The target is a SinR family protein.

Target sequence: MSAYMITYDLNKSGQDYDDVIKAIKDSSIAWCSYWKSSYLIKSNLTANQICDKIKSFLDTNDRLIIVETKKTNYQGWLSEEQWKFIKDNIFN

Starting nanobody, numbered sequentially along its chain: QVQLQESGGGLVQAGGSLRLSCAASGNINDNYLLGWYRQAPGKEREFVAGIGSTLTGYADSVKGRFTISRDNAKNTVYLQMNSLKPEDTAVYYCAAYDGKVFSQYWGQGTQVTVSS

Computed backbone of the complex, before any changes:
Amino acid sequence: MSAYMITYDLNKSGQDYDDVIKAIKDSSIAWCSYWKSSYLIKSNLTANQICDKIKSFLDTNDRLIIVETKKTNYQGWLSEEQWKFIKDNIFN
Amino acid sequence: QVQLQESGGGLVQAGGSLRLSCAASGNINDNYLLGWYRQAPGKEREFVAGIGSTLTGYADSVKGRFTISRDNAKNTVYLQMNSLKPEDTAVYYCAAYDGKVFSQYWGQGTQVTVSS
Repeated sequence: MSAYMITYDLNKSGQDYDDVIKAIKDSSIAWCSYWKSSYLIKSNLTANQICDKIKSFLDTNDRLIIVETKKTNYQGWLSEEQWKFIKDNIFN
Repeated sequence: QVQLQESGGGLVQAGGSLRLSCAASGNINDNYLLGWYRQAPGKEREFVAGIGSTLTGYADSVKGRFTISRDNAKNTVYLQMNSLKPEDTAVYYCAAYDGKVFSQYWGQGTQVTVSS
């Protein structure tokens, strides 16, 4: 299974916004959102397959990118609790 | 608080099958993700299987032998373990976690012993 970072800038609100978030979660075995407009996910899908699940809810004013991450080469500035969650559930 | 209770562990011969259950109670919501982990003596805890809203995932070592499933009406997750090997001997833990608030809960564990 692979880990992905998904970041986005959506020009929508309400249910239309929630539909994009649901599509991200539905593409995931595990997920977390440590900051606005971003998700780290674990999935057995490819980036193309994840994008296919999301793109029907996007329009030309929206931006979204999916990047596969290495589970063994990462670093950041997060709390100890956030790191434990990510290492145990996303990068495992 | 979320409480998790595993059951279904035991002693089984190699090639046999077991079905583990994990009943979740307390303040479970739709954001909770459920999974199985295991820890063999002298080893670190490792991921076995996870179930999200629509997808399931497995460690490479158990693919094709183990199946995770969920009964939302009973708030229970299952691990069907087939073609068991001595290397599957471990304490199996059910876990629940919410990625929105970084909460994680563990059951007490259930021992699985596979003899040859």

All structures and binding outcomes here are predictions drawn from modeled interfaces, and none was measured.

## Step 1: F102I

Predicted binding by the F102I variant trailed that of the baseline, the best design so far. In the binder's CDR3, Phe102 had rested against the target's Cys32, Tyr34, Gln82 and Phe85. With isoleucine, the complex could not be modeled reliably. A flat ring probably covers this partly aromatic patch better than a shorter, branched side chain.

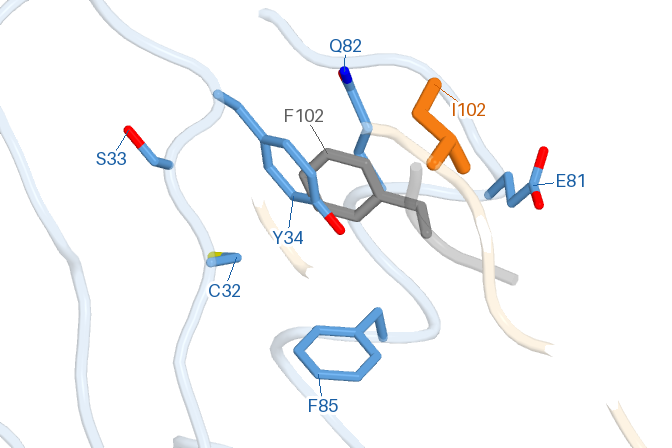
F102I beside the target's Cys32, Tyr34, Gln82 and Phe85, with the old side chain gray, the new one orange and target residues blue. Here and below, any dashes link polar atoms that lie close in one sampled model; the text goes by what most predictions agree on, which may be fewer bonds.

## Step 2: L55F

Once L55F was adopted, the binder was predicted to hold the target more loosely. Leu55, in CDR2, had nestled among the target's Ser27, Ser28, Ile29 and Leu45, whereas the variant had no dependable placement. Both side chains are hydrophobic, so the ring's size or shape was the likelier problem.

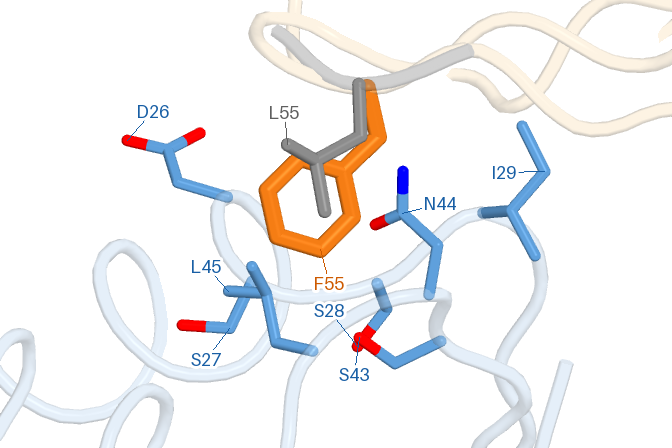
L55F with the target's Ser27, Ser28, Ile29 and Leu45.

## Step 3: L55T and F102Y

L55T and F102Y, when placed together in the baseline, shifted predicted binding unfavorably. No trustworthy structure emerged. Threonine offers less nonpolar surface toward the target's Ile29 and Leu45, while tyrosine adds a hydroxyl that may need a partner near Tyr34 and Phe85. Either swap could have been responsible.

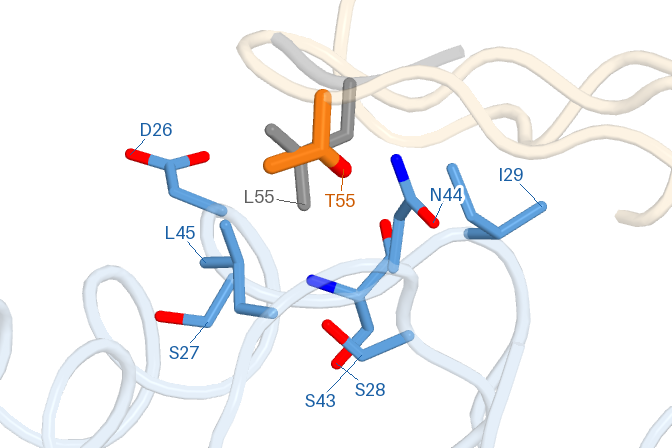
L55T with the target's Ser27, Ser28, Ile29 and Leu45.

## Step 4: S53D

The S53D swap weakened predicted affinity. Ser53 in CDR2 had made a hydrogen bond to the target's Asp26, and the variant's position was uncertain. Serine can donate a hydrogen bond to a carboxylate, but aspartate normally cannot and would probably be repelled by it.

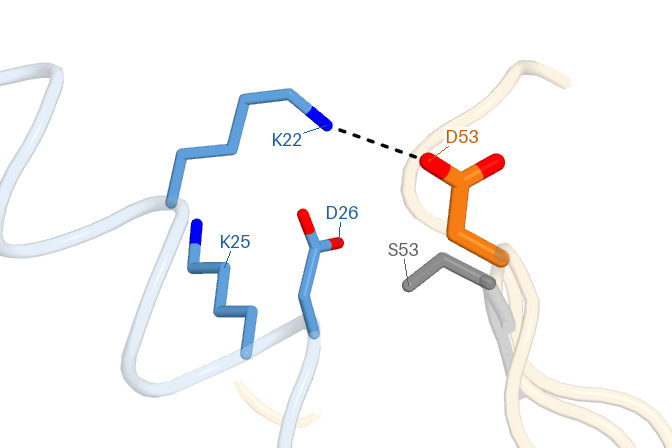
S53D with the target's Lys22, Lys25 and Asp26.

## Step 5: G99V

Set against the baseline, the G99V variant was predicted to bind more weakly. Gly99 in CDR3 had only grazed the target's Trp31, Cys32, Ser33 and Phe85, and valine left the binding mode unresolved. Sparse contact need not mean spare room, since glycine may be what lets a loop approach closely.

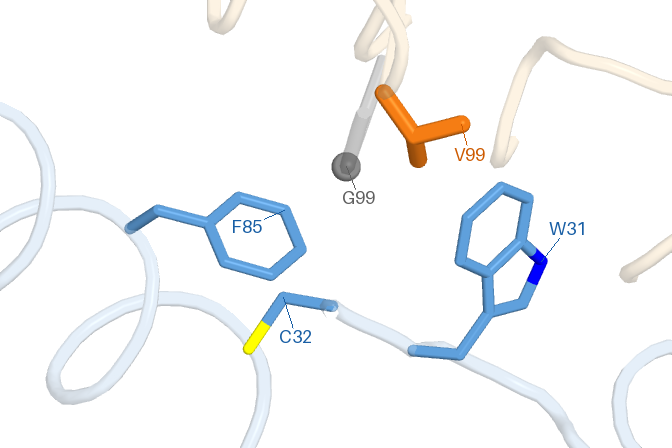
G99V with the target's Trp31, Cys32 and Phe85.

## Step 6: G57I

G57I made the binder a worse partner for the target in the prediction. Gly57 in CDR2 had brushed the target's Met1 and Ile29, and the isoleucine variant could not be placed with certainty. A bulky side chain may have crowded the target or distorted the loop.

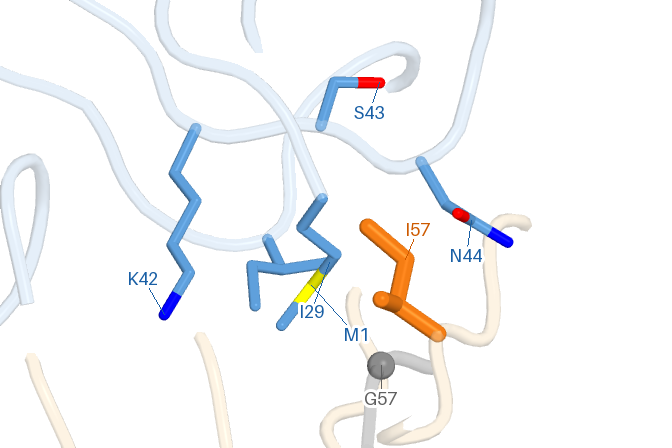
G57I with the target's Met1, Ile29, Lys42, Ser43 and Asn44.

## Step 7: Y58N

Predicted binding by the Y58N variant resembled that of the baseline. At this CDR2 position, tyrosine and asparagine alike made only glancing contact with the target's Met1, which suggests that the ring contributed little. The baseline remained the starting design.

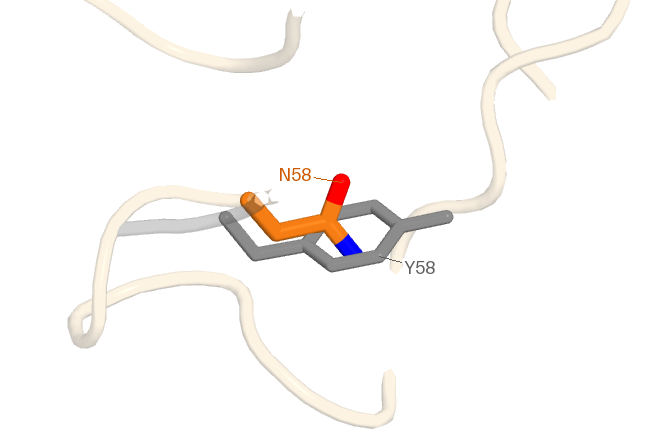
Y58N, with no target residue near enough to be drawn.

## Step 8: L33I and T54I

With L33I and T54I adopted, the binder was predicted to hold the target more tightly, and this variant became the baseline. In CDR1, Ile33 lay against the target's Ala30 and Trp31, as leucine had. In CDR2, Ile54 stayed against the target's Asp26 but gave up threonine's hydrogen bond to that residue's backbone.

Elsewhere, the binder's Tyr37 lost its hydrogen bond to the Asp88 backbone, Phe47 left Met1, and Leu55 left Ile29. These contacts do not explain the gain, and neither swap can be credited alone.

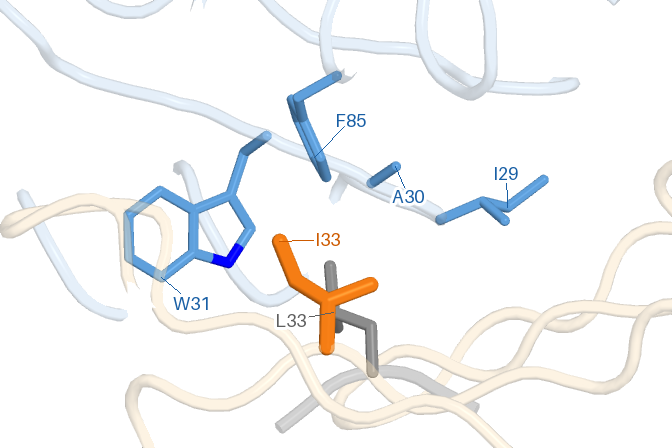
L33I with the target's Ile29, Ala30, Trp31 and Phe85.

## Step 9: I54N

Placing I54N in the new baseline shifted predicted binding sharply for the worse. Ile54 had leaned on the target's Asp26, while asparagine yielded no reliable complex. Threonine and isoleucine both branch at the beta carbon and carry a methyl group, so this position may value that shape above hydrogen bonding.

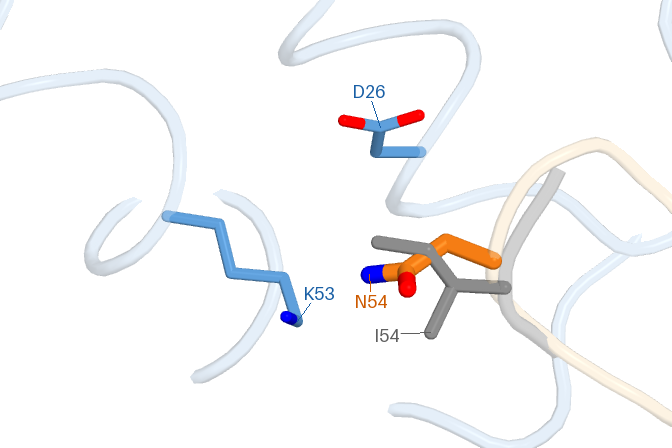
I54N with the target's Asp26 and Lys53.

## Step 10: G57D and F102M

Together, G57D and F102M weakened predicted affinity, and the variant's arrangement on the target was uncertain. In the baseline, Gly57 skimmed the target's Met1 and Ile29, while Phe102 met Tyr34, Glu81 and Gln82. Adding charge and bulk at the glycine could have hurt, as could trading the ring for a flexible chain.

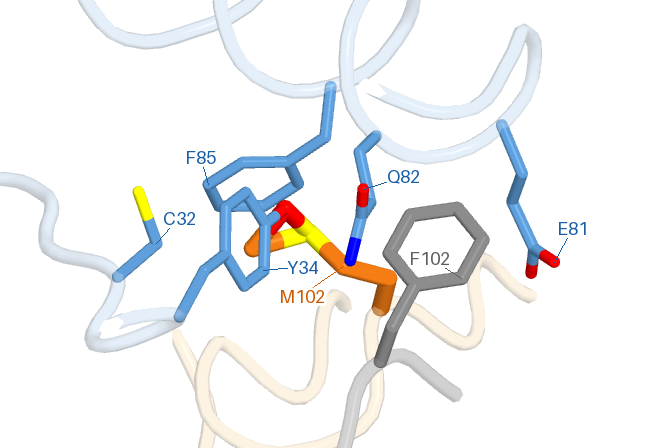
F102M with the target's Cys32, Tyr34, Glu81, Gln82 and Phe85.

## Step 11: G99N and F102M

Compared with the baseline, the variant carrying G99N and F102M was predicted to bind more weakly. Gly99 had formed a backbone-to-backbone hydrogen bond with the target's Ser33, whereas Asn99 bonded to the Trp31 backbone. Met102 kept contact with Tyr34 but not Glu81 or Gln82.

The binder's Lys100 also left Trp31, although Phe47 regained Met1 and Gln104 bonded to Asn89. CDR3 seems to have fitted less well overall, but the cost cannot be divided between the swaps.

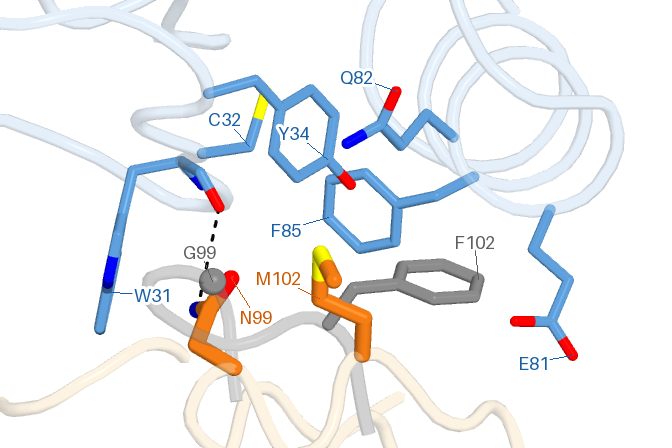
F102M and G99N with the target's Trp31, Cys32, Tyr34, Glu81, Gln82 and Phe85.

## Step 12: Y97V

Y97V made the binder far better at engaging the target in the prediction, and it was carried forward. Tyr97 in CDR3 had hydrogen-bonded to the target's Tyr34 and rested on Tyr34 and Phe85. Val97 instead sat against Phe85 and Asn89, both in a target helix.

In the binder's framework, Tyr37 recovered its bond to the Asp88 backbone, and Phe47 gained contact with Met1 and a backbone hydrogen bond to Asn92. The smaller side chain may have let this face of the nanobody settle closer, outweighing the lost bond.

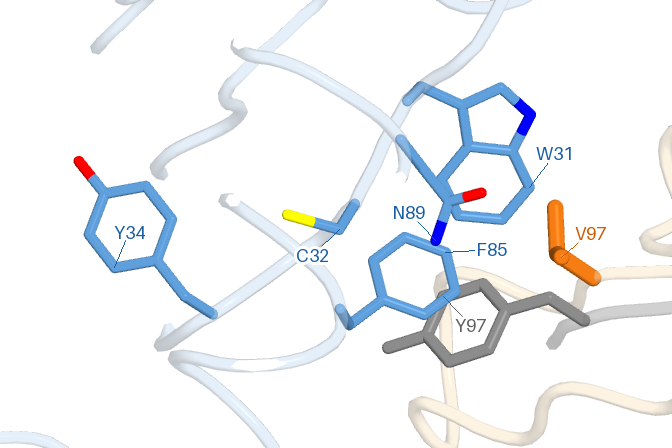
Y97V with the target's Trp31, Cys32, Tyr34, Phe85 and Asn89.

## Step 13: I33R

Predicted binding by the I33R variant surpassed that of the baseline, which it replaced. Arg33 kept isoleucine's contacts with the target's Ile29, Ala30 and Trp31 and added a hydrogen bond to the Lys25 backbone. Arginine plausibly fits because its hydrocarbon stem can lie along the strand while its tip reaches a carbonyl. The gain came even though the binder's Tyr37 lost the Asp88 backbone, Phe47 lost Met1, and Leu55 lost Ile29.

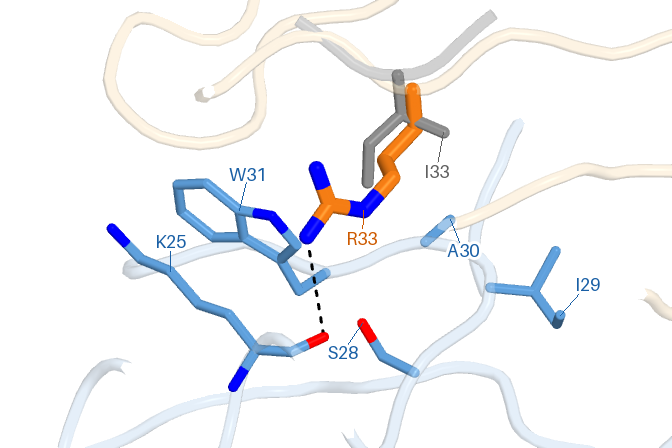
I33R with the target's Lys25, Ser28, Ile29, Ala30 and Trp31.

## Step 14: R33Y

Once R33Y was introduced, the modeled binder held the target more loosely. Tyr33 still met the target's Ile29 and Ala30 but lacked both the Trp31 contact and the bond to Lys25. The binder's Tyr37 regained the Asp88 backbone and Leu55 regained Ile29, evidently without compensating. A rigid ring probably could not follow arginine's path.

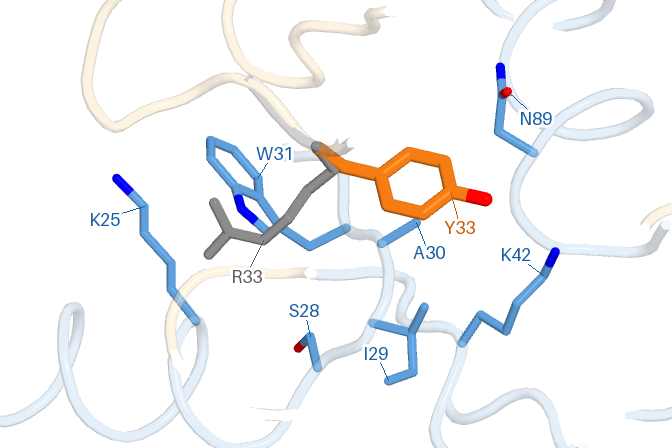
R33Y with the target's Lys25, Ile29, Ala30 and Trp31.

## Step 15: Y58F

Y58F, when placed in the baseline, left predicted binding about where it was, and the swap was not kept. Phenylalanine, like tyrosine, only brushed the target's Met1. Together with Y58N, this suggests that neither the hydroxyl nor the ring mattered much here.

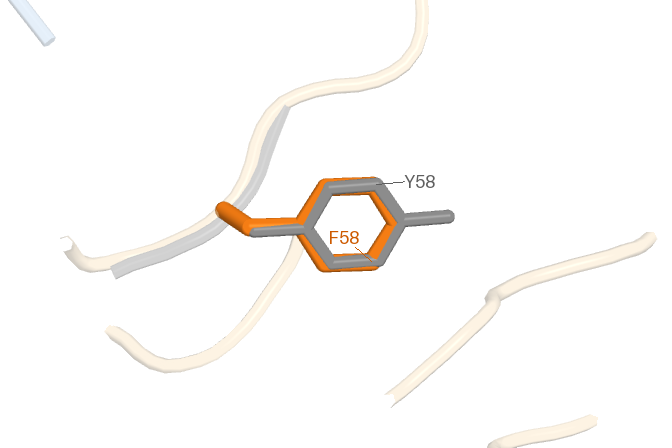
Y58F, with no target residue within drawing range.

## Step 16: G57Q and F102M

The pair G57Q and F102M greatly weakened predicted affinity, leaving no credible model of the complex. Gly57 had lain lightly against the target's Met1 and Ile29, and Phe102 had spanned Cys32, Tyr34, Glu81, Gln82 and Phe85. Crowding in CDR2 and poorer coverage by CDR3 are both plausible. Methionine was never tried alone, so its share is unknown.

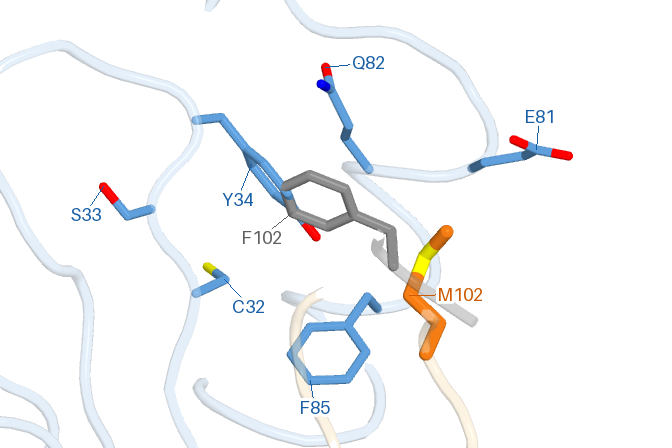
F102M with the target's Cys32, Tyr34, Glu81, Gln82 and Phe85.

## Step 17: T56P

Against the baseline, the T56P variant was predicted to bind far more weakly. Pro56 in CDR2 preserved threonine's backbone hydrogen bond to the target's Asn44. Elsewhere, the binder's Arg33 left Ala30, and Phe47 lost its backbone bond to Asn92 while gaining contact with Ile29. Proline's constrained backbone may have shifted the binder, although these changes hardly explain so large a drop.

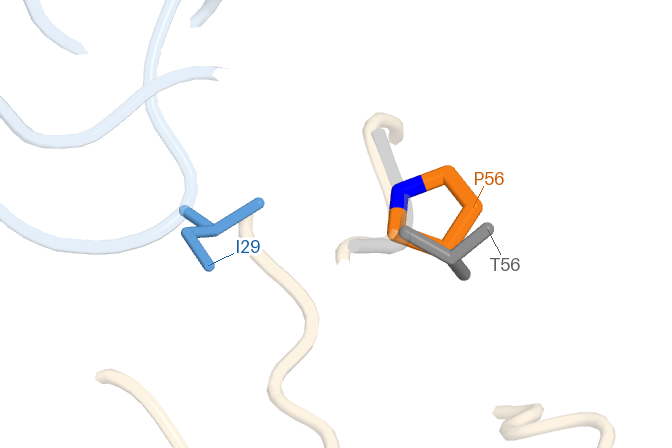
T56P with the target's Ile29.

## The final design

The best design was the baseline from step 13. It differed from the start by L33R, T54I and Y97V and was predicted to bind far better, with a confidently modeled interface.

Final sequence: QVQLQESGGGLVQAGGSLRLSCAASGNINDNYRLGWYRQAPGKEREFVAGIGSILTGYADSVKGRFTISRDNAKNTVYLQMNSLKPEDTAVYYCAAVDGKVFSQYWGQGTQVTVSS

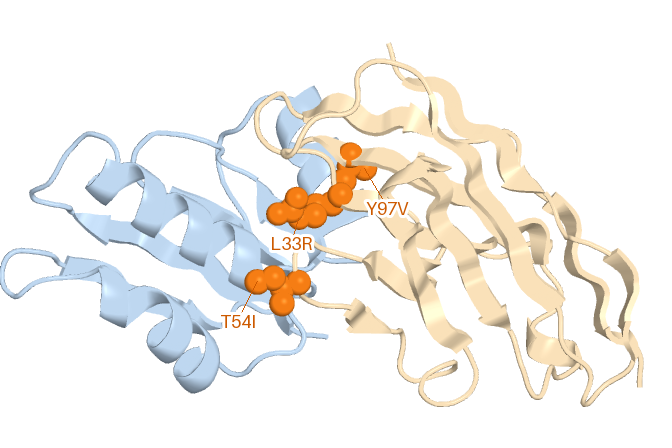
The whole final complex, with the target pale blue, the binder pale orange and the side chains that differ from the start as orange spheres.

## What the target wants

Along the target's strand from Ile29 to Trp31, the predictions favored arginine at binder position 33, combining nonpolar contact with a bond to the Lys25 backbone. Around the target's Asp26, they favored a small hydrogen-bond donor at 53 and a beta-branched residue at 54, with leucine at 55 reaching Leu45. Around the target's Phe85, they favored compact valine at 97 and phenylalanine at 102.

The binder's Asn31 and Lys100 also flanked Trp31, while Tyr37, Phe47 and Gln104 engaged the target's end from Asp88 to Asn92, though none of these binder positions was varied. Position 58 tolerated both swaps tried.

The predictions argued against aspartate at 53, asparagine at 54, proline at 56, rings at 33, 55 or 97, and replacing the glycines at 57 and 99. Overall, they favored side chains that fit the available space, even at the cost of a hydrogen bond.